Substitutions in a minibinder designed against a Methylococcaceae PBP domain-containing protein

The target is a PBP domain-containing protein from Methylococcaceae, and the sequence used here may represent a single domain of it. Its binding site is largely helical, with adjoining loops, and presents aromatic, aliphatic, polar and positively charged side chains.

Target sequence: MHMFVAAWFVVSAALIFWPEPARADNTTLVPYSVSKQYTHLTRDDLREIFFGRRTRWPDGTPLRVFVLPDHDPLHIRFSKEVLGVYPYQLRSVWDRMVYSGTGVPPTMVESLEKMKTVIKETPDAIGYIEK

Starting sequence of the 85-residue minibinder: PVDFSKYSREEKLDIADHIMTDIPPERFRRARAILERMSDEGLERAIGVLDEFRIEQILNPGADTSPPLEEVERELERLAEEFPA

Structure prediction before any mutation:
């Protein structure tokens, strides 16, 4: 075994001058309700709910939908990954529903901590959390 | 309206891809090829066309999407001719 190993180490060290890549996001954003089971909700169901077109649970009780602010990184991830839209598009959908009177827009909560609290305290609530 | 001056060409294409997630794969490939022929200004206008299609799809979920998607494709072709890369 000869000196060529040392030369490779020097080249390899030079190639790692770059900042480390952004850490992998190991958390998942999931729909969350304590009084209603998530287990039967499809992606299409979640879109109907969070777009504001579906206004009631199957048992007839009103859906109480909660979201984080448009700029919140968790809301951005949920919108893109689960709903398939950017937050500005989702805002446009809600604004058109308010203007036309055809649906019920979600209620904004200020933080994930408040999201968890409001869902525990509101029987018909659905929102999302980080797992 | 979104301020696109802060987005790169690749970010604009990513936004368009995201809007088109739910259309049939063959139509997605065709629309994507049209977008790639556009200047950055063309892409910004194209995103506006795609946004309106997406919002109307959301507001009218039972409607046949083939006629409005054909109109979108024609408008994208027009934008690619007017604002070429």
């Amino acid at each position: 075994m000869h000196m060529f190993v040392a030369a490779w180490f020097v080249v390899s060290a030079a190639l790692i001058f770059w900042p480390e890549p952004a850490r992998a996001d190991n958390t998942t954003l999931v729909p969350y309700s304590v009084s209603k089971q998530y287990t039967h909700l499809t992606r299409d169901d979640l879109r109907e709910i969070f777009f504001g077109r579906r206004t009631r649970w199957p048992d007839g009780t009103p859906l109480r939908v909660f979201v984080l602010p448009d700029h919140d990184p968790l809301h951005i991830r949920f919108s893109k990954e689960v709903l398939g839209v950017y937050p500005y598009q989702l805002r446009s959908v809600w604004d058109r529903m308010v203007y036309s009177g055809t649906g019920v827009p979600p209620t904004m909560v200020e933080s994930l901590e408040k999201m968890k609290t409001v869902i525990k305290e509101t029987p018909d609530a659905i929102g999302y959390i980080e797992k | 309206p979104v301020d696109f001056s802060k987005y790169s060409r690749e970010e604009k294409l990513d936004i368009a891809d995201h809007i088109m997630t739910d259309i049939p794969p063959e139509r997605f490939r065709r629309a994507r090829a049209i977008l790639e022929r556009m200047s950055d200004e063309g892409l910004e206008r194209a995103i506006g066309v795609l946004d309106e299609f997406r919002i109307e799809q959301i507001l009218n979920p039972g409607a046949d999407t083939s006629p409005p998607l054909e109109e979108v494709e024609r408008e994208l072709e027009r934008l690619a001719e007017e604002f070429p890369a």

All structures and changes in binding described here are computed predictions, not measurements. Substitutions are always in the binder, and each variant is compared with the parent sequence, the best design up to that point.

(1) The Tyr7Ala/Ile15Met mutant is predicted to bind the target more avidly than the starting sequence. Binder position 7, in a loop, makes no lasting contact with either side chain. In helix 1, binder Ile15 rests against target Tyr86, whereas Met15 also reaches target Tyr88, and binder Ile55 gains a contact with target Ser92. The longer, flexible methionine plausibly fits these aromatic rings better, although its effect is not isolated. Both substitutions are carried forward.

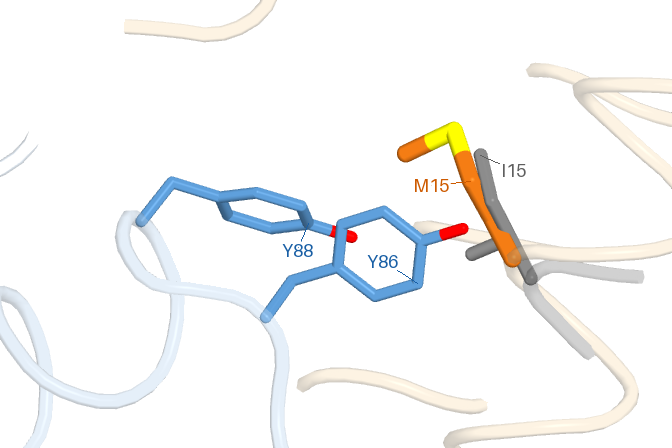
Ile15Met is shown with target Tyr86 and Tyr88, with the old side chain in gray, the new one in orange and target residues in blue. Each close-up shows one of several predicted models, with close polar atoms joined by dashes; the discussion ignores those that don't recur across predictions.

(2) With Lys6Pro, the binder is expected to grip the target about as well as before. Neither lysine nor proline engages the target from this loop position. Elsewhere, binder Leu59 loses contact with target Met97 at no apparent net cost. The parent sequence is retained.

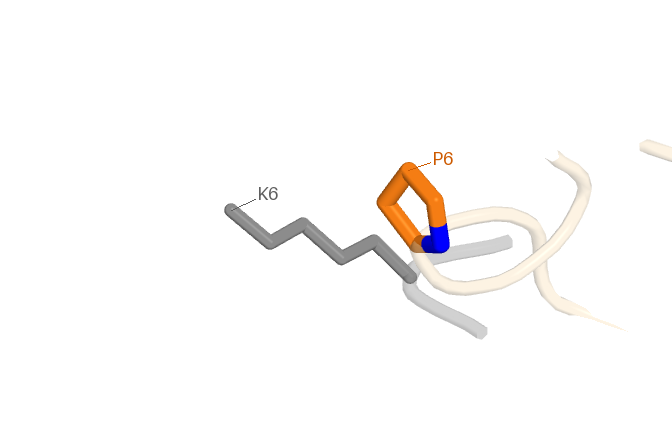
Lys6Pro is shown, with no target residue near enough to be drawn.

(3) The modelled complex of the Val2Pro/Lys6Glu variant is tighter than that of the parent sequence. Binder residue 2, in the N-terminal loop, lies against target Tyr88 as either valine or proline, while residue 6 still has no steady partner. The binding pose shifts. Proline may stiffen the loop and glutamate may complement the positively charged site, but the contacts do not explain the gain. Both substitutions are kept.

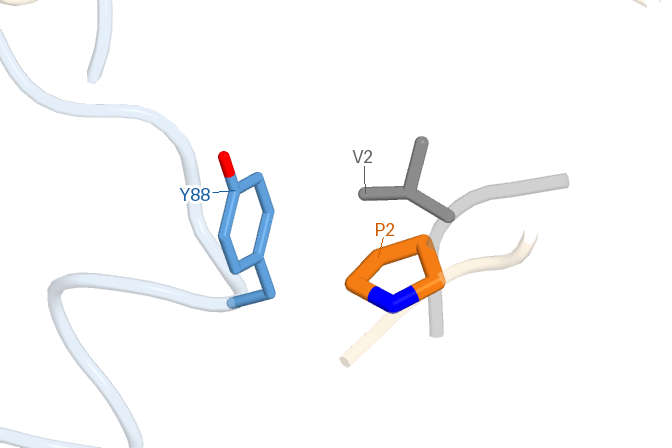
Val2Pro is shown with target Tyr88, with the previous binder superimposed on the new pose.

(4) The predicted change in binding for Phe28Gly/Asp51Leu is a large decrease. In the parent sequence, binder Asp51 in helix 3 lies against target Tyr88 and hydrogen-bonds to it and to target Gln89, while binder Phe28 in helix 2 has no stable target contact. The variant cannot be placed reliably on the target. Leucine cannot form these hydrogen bonds and glycine may destabilize helix 2, so either could be responsible. Neither is kept.

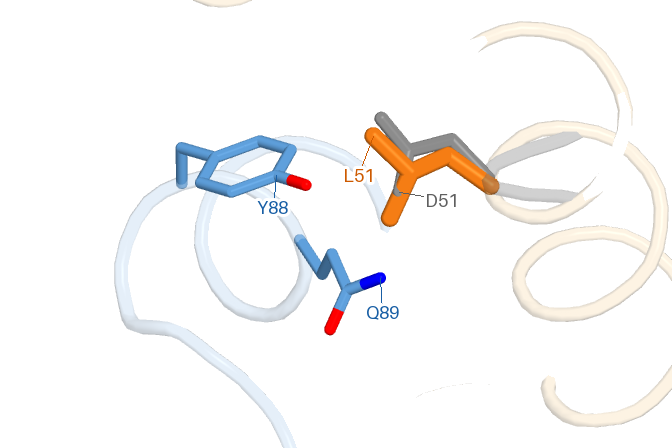
Asp51Leu is shown with target Tyr88 and Gln89, with the variant superimposed on the earlier pose.

(5) The Asp51Ala mutant is predicted to bind far less avidly than the parent sequence. No dependable binding pose emerges, and here position 51 alone has changed. Alanine is small and favors helices, so lost interactions with target Tyr88 and Gln89 are a likelier cause than crowding or helix disruption. The binder retains Asp51.

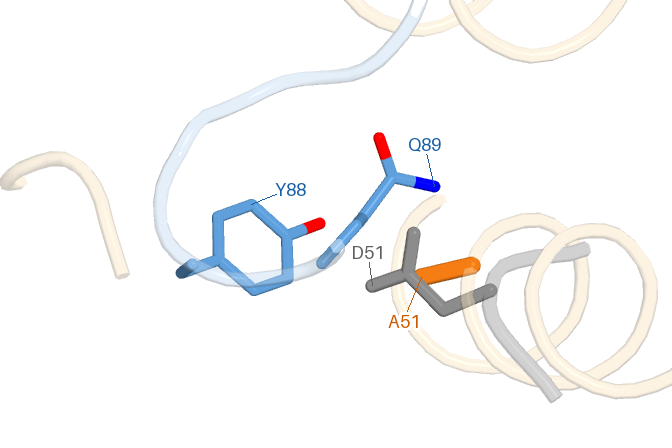
Asp51Ala is shown with target Tyr88 and Gln89.

(6) With Met15Ile/Asp51Leu, the binder is expected to grip the target far worse. Position 15 returns to the isoleucine that earlier reached target Tyr86 but not Tyr88, and position 51 again lacks its carboxylate. The bound arrangement is uncertain. Given variant 5, losing binder Asp51 is probably sufficient to explain the decline, although the reversion may contribute. The parent sequence stands.

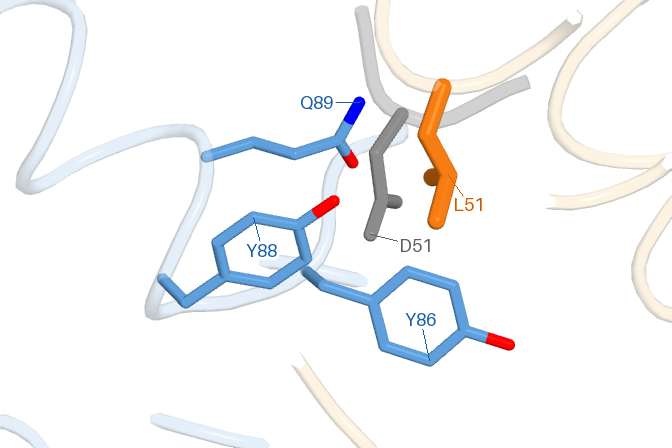
Asp51Leu is shown with target Tyr86, Tyr88 and Gln89.

(7) The modelled complex of the Phe4Trp/Ile55Gln variant is much weaker than that of the parent sequence. Binder Phe4 is a loop residue without a steady target contact, whereas binder Ile55 in helix 3 sits against target Ser92 and Arg96. The variant yields no trustworthy pose. Polar glutamine may replace this hydrophobic packing poorly, but an effect of the bulkier tryptophan cannot be excluded. Both are discarded.

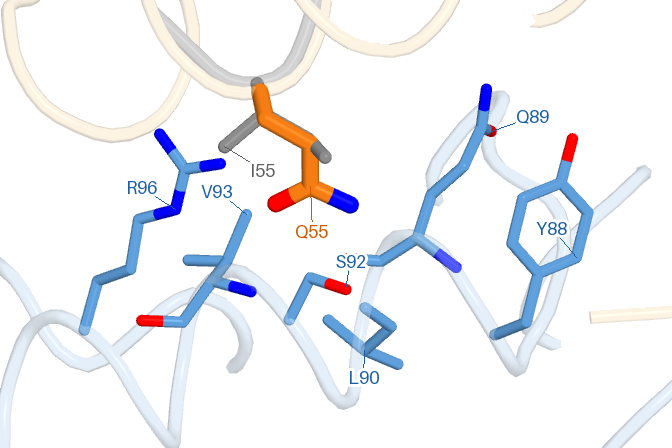
Ile55Gln is shown with target residues including Ser92, Val93 and Arg96, with the variant overlaid on the earlier pose.

(8) For His18Asp/Arg54Gln, predicted binding is essentially unchanged. In helix 1, binder His18 contacts target Lys80, Gly84, Val85 and Tyr86, whereas Asp18 keeps only Tyr86 and adds a hydrogen bond to it. In helix 3, binder Arg54 hydrogen-bonds to the backbone of target Gly84 but lies near the like charge of target Arg47, and Gln54 bonds instead to target Gln89. The pose shifts, and binder Asp22 loses its salt bridge to target Arg47. Reduced repulsion and new hydrogen bonds may offset these losses. The parent sequence is retained.

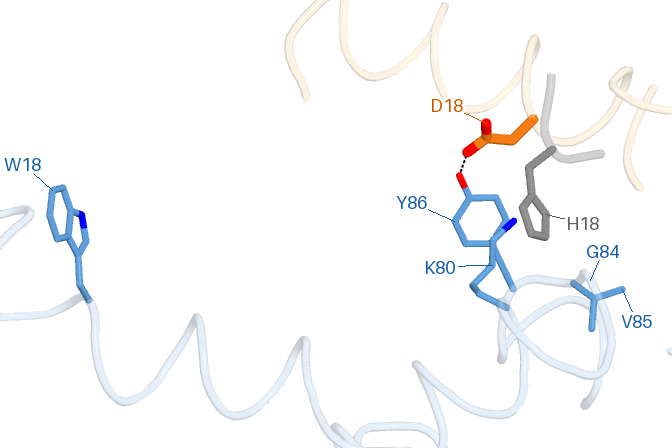
His18Asp is shown with target residues including Lys80, Gly84, Val85 and Tyr86.

(9) The Arg32Met/Ile58His mutant is predicted to bind much less avidly than the parent sequence. Binder Arg32 in helix 2 has no persistent target contact. Binder Ile58 in helix 3 nestles against target Phe51 and Val93, and its backbone hydrogen-bonds to target Arg53. The variant cannot be positioned with confidence. A polar imidazole probably suits this hydrophobic patch poorly, although the substitutions are not tested separately. Neither is carried forward.

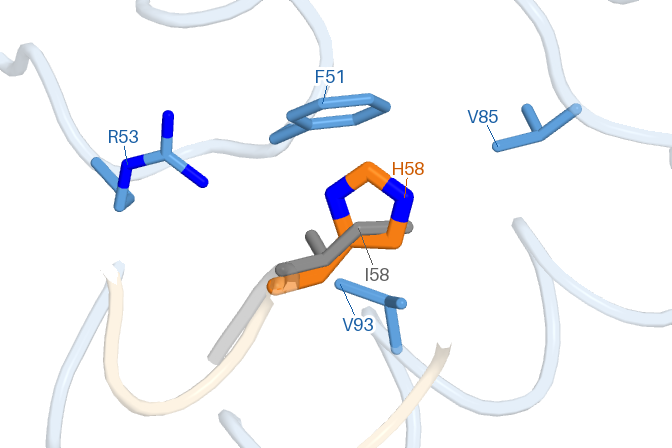
Ile58His is shown with target Phe51, Arg53, Val85 and Val93, with the variant overlaid on the earlier pose.

(10) With Pro2Val/Met15Ile, the binder is expected to grip the target less well. Binder Val2 touches target Tyr88 as proline does, but Ile15 gives up that ring and keeps only target Tyr86, and the pose shifts. Because binder Glu6 and Ala7 remain in place, this double reversion suggests that Pro2, Met15 or both contribute to the earlier gains. The parent sequence keeps both.

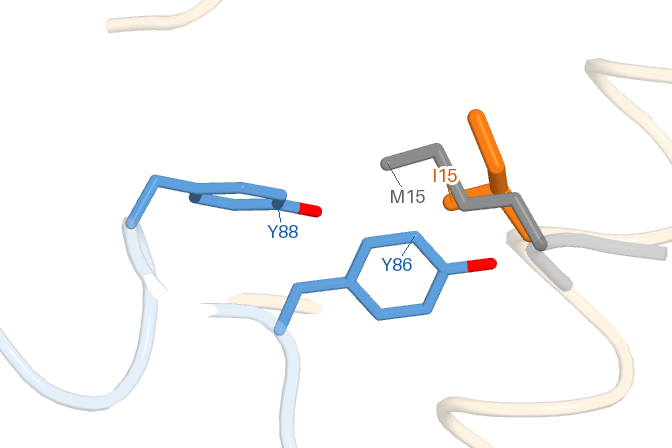
Met15Ile is shown with target Tyr86 and Tyr88.

(11) The modelled complex of the Ile58Pro variant is far less tight than that of the parent sequence. No reliable pose is obtained. Proline lacks the reach of isoleucine toward target Phe51 and Val93, and it may also distort helix 3 where the binder backbone bonds to target Arg53. Position 58 is therefore sensitive on its own, whether through packing or backbone geometry. The binder retains Ile58.

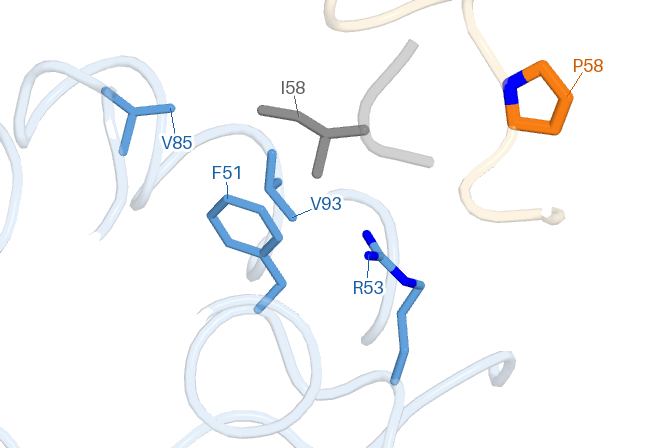
Ile58Pro is shown with target Phe51, Arg53, Val85 and Val93, with the variant superimposed on the earlier pose.

(12) The computed effect of Ile55Met/Leu59Val is a large decrease in binding. In helix 3, binder Met55 keeps the isoleucine's contacts with target Ser92 and Arg96 and adds target Val93. The shorter Val59 keeps target Arg96 but loses target Met97. As the pose shifts, binder Asp14 gains a salt bridge to target Lys80, and binder Glu52 loses its bridge to target Arg96. Both new residues are hydrophobic, so shape appears to matter here. Losing target Met97 is an unlikely sole cause, since variant 2 tolerates it. Neither substitution is kept.

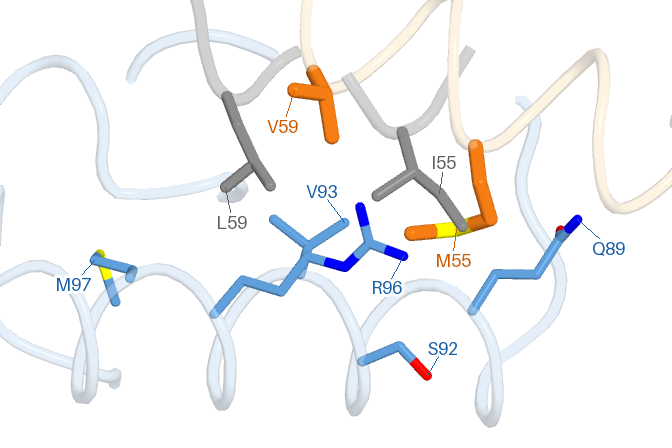
Ile55Met/Leu59Val is shown with target Gln89, Ser92, Val93, Arg96 and Met97.

(13) The Asp14Glu/Arg32Phe mutant is predicted to bind more avidly than the parent sequence. Binder residue 14 in helix 1 only grazes target Tyr86 before and after, and residue 32 in helix 2 forms no lasting target contact in either form. The pose shifts, but the contacts offer no explanation for the improvement, and neither substitution can be credited alone. Both are carried forward.

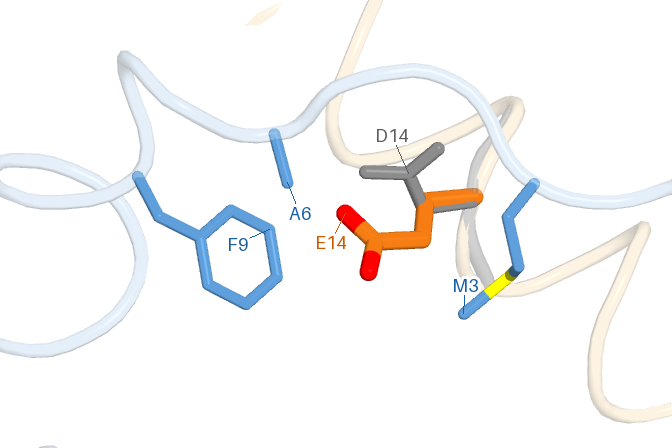
Asp14Glu is shown with target Met3, Ala6 and Phe9, with the previous binder superimposed on the new pose.

(14) With Glu14Phe/Glu52Asp, the binder is expected to grip the target much worse. Binder Phe14 loses the glutamate's marginal contact with target Tyr86. In helix 3, binder Glu52 forms a salt bridge with target Arg96, which the shorter Asp52 scarcely reaches. The pose also shifts, and binder His18 no longer rests against target Lys80, Gly84 and Val85. The broken bridge and lost packing may both contribute. The parent sequence is retained.

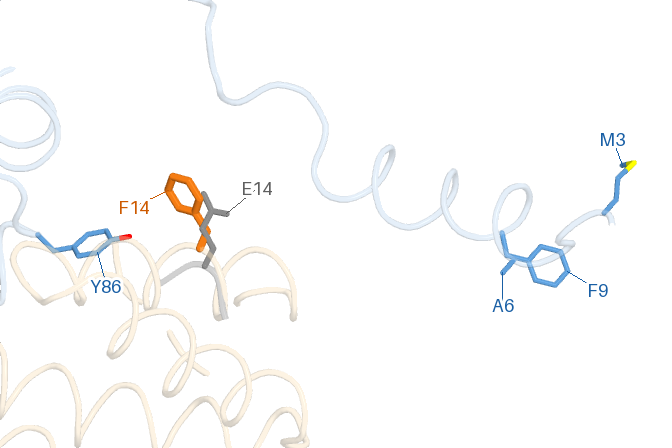
Glu14Phe is shown with target Met3, Ala6, Phe9 and Tyr86.

(15) The modelled complex of the His18Phe variant is tighter than that of the parent sequence. In a shifted pose, binder Phe18 lies against target Lys80, Gly84, Val85 and Tyr86 as histidine does, but lacks its hydrogen bond to the backbone of target Lys80. The larger, less polar ring plausibly covers this surface well enough to outweigh that loss. The gain belongs to this substitution alone, and it is carried forward.

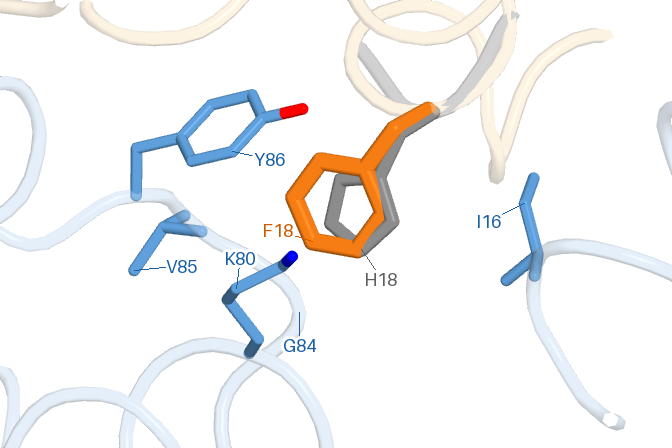
His18Phe is shown with target Ile16, Lys80, Gly84, Val85 and Tyr86, with the previous binder overlaid on the new pose.

(16) For Phe18Ile/Ile19Leu, predicted binding falls sharply. Binder Ile18 keeps target Lys80, Gly84 and Tyr86 but loses Val85. Its helix 1 neighbor Ile19 rests on target Tyr86, whereas Leu19 only brushes target Gln89. In the shifted pose, binder Arg54 gains a hydrogen bond to the backbone of target Leu83, but binder Glu52 loses its salt bridge to target Arg96 and binder Ile55 leaves target Ser92. Altered side-chain shape in helix 1 thus seems to disturb the contacts of helix 3 as well. Neither substitution is kept.

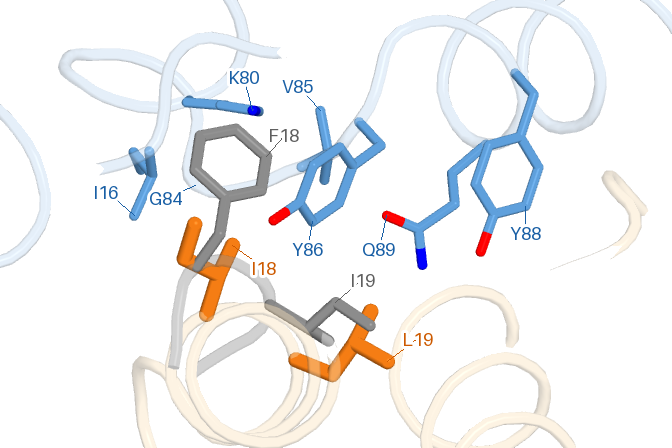
Phe18Ile/Ile19Leu is shown with target residues including Lys80, Gly84, Val85, Tyr86 and Gln89.

The best design overall is variant 15, which carries Val2Pro/Lys6Glu/Tyr7Ala/Asp14Glu/Ile15Met/His18Phe/Arg32Phe. It is predicted to bind far better than the starting sequence, and its interface is modelled with confidence.

Final sequence: PPDFSEASREEKLEMADFIMTDIPPERFRRAFAILERMSDEGLERAIGVLDEFRIEQILNPGADTSPPLEEVERELERLAEEFPA

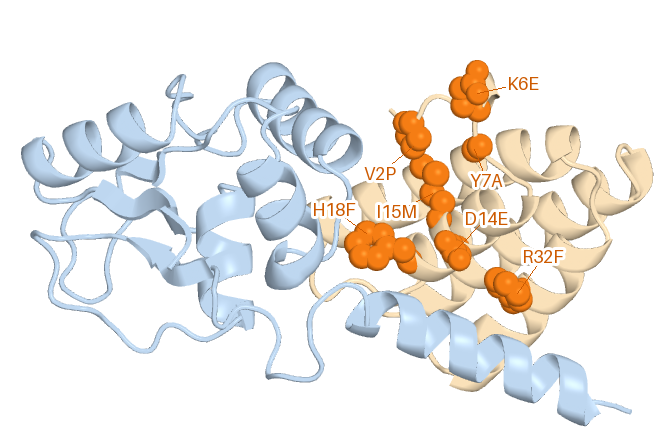
The whole final complex is shown with the target in pale blue, the binder in pale orange and side chains that differ from the start as orange spheres.

The predictions favor a binder that preserves the interface of helix 3. Binder position 51 calls for aspartate to hydrogen-bond with target Tyr88 and Gln89, and position 58 for isoleucine against target Phe51 and Val93, each supported by a single substitution. Paired substitutions suggest keeping binder Ile55 and Leu59 against the target surface from Ser92 to Met97, and a glutamate at position 52 long enough to reach target Arg96. Binder Asp22 and Glu56 form salt bridges with target Arg47 and Arg96, respectively, but are never substituted.

On helix 1, the predictions favor a nonpolar aromatic ring at position 18, covering target Lys80 and the target loop from Gly84 to Tyr86. With less certainty, they favor binder Met15 and Ile19 beside target Tyr86, and Pro2 in the binder's N-terminal loop beside target Tyr88. Binder Glu6, Ala7, Glu14 and Phe32 accompany gains but have no established individual role. The predictions argue against removing the carboxylate at position 51 or placing proline at 58 and, more tentatively, against polar residues at 55 or 58, a shorter acid at 52, and treating hydrophobic side chains as interchangeable at 18, 19, 55 and 59.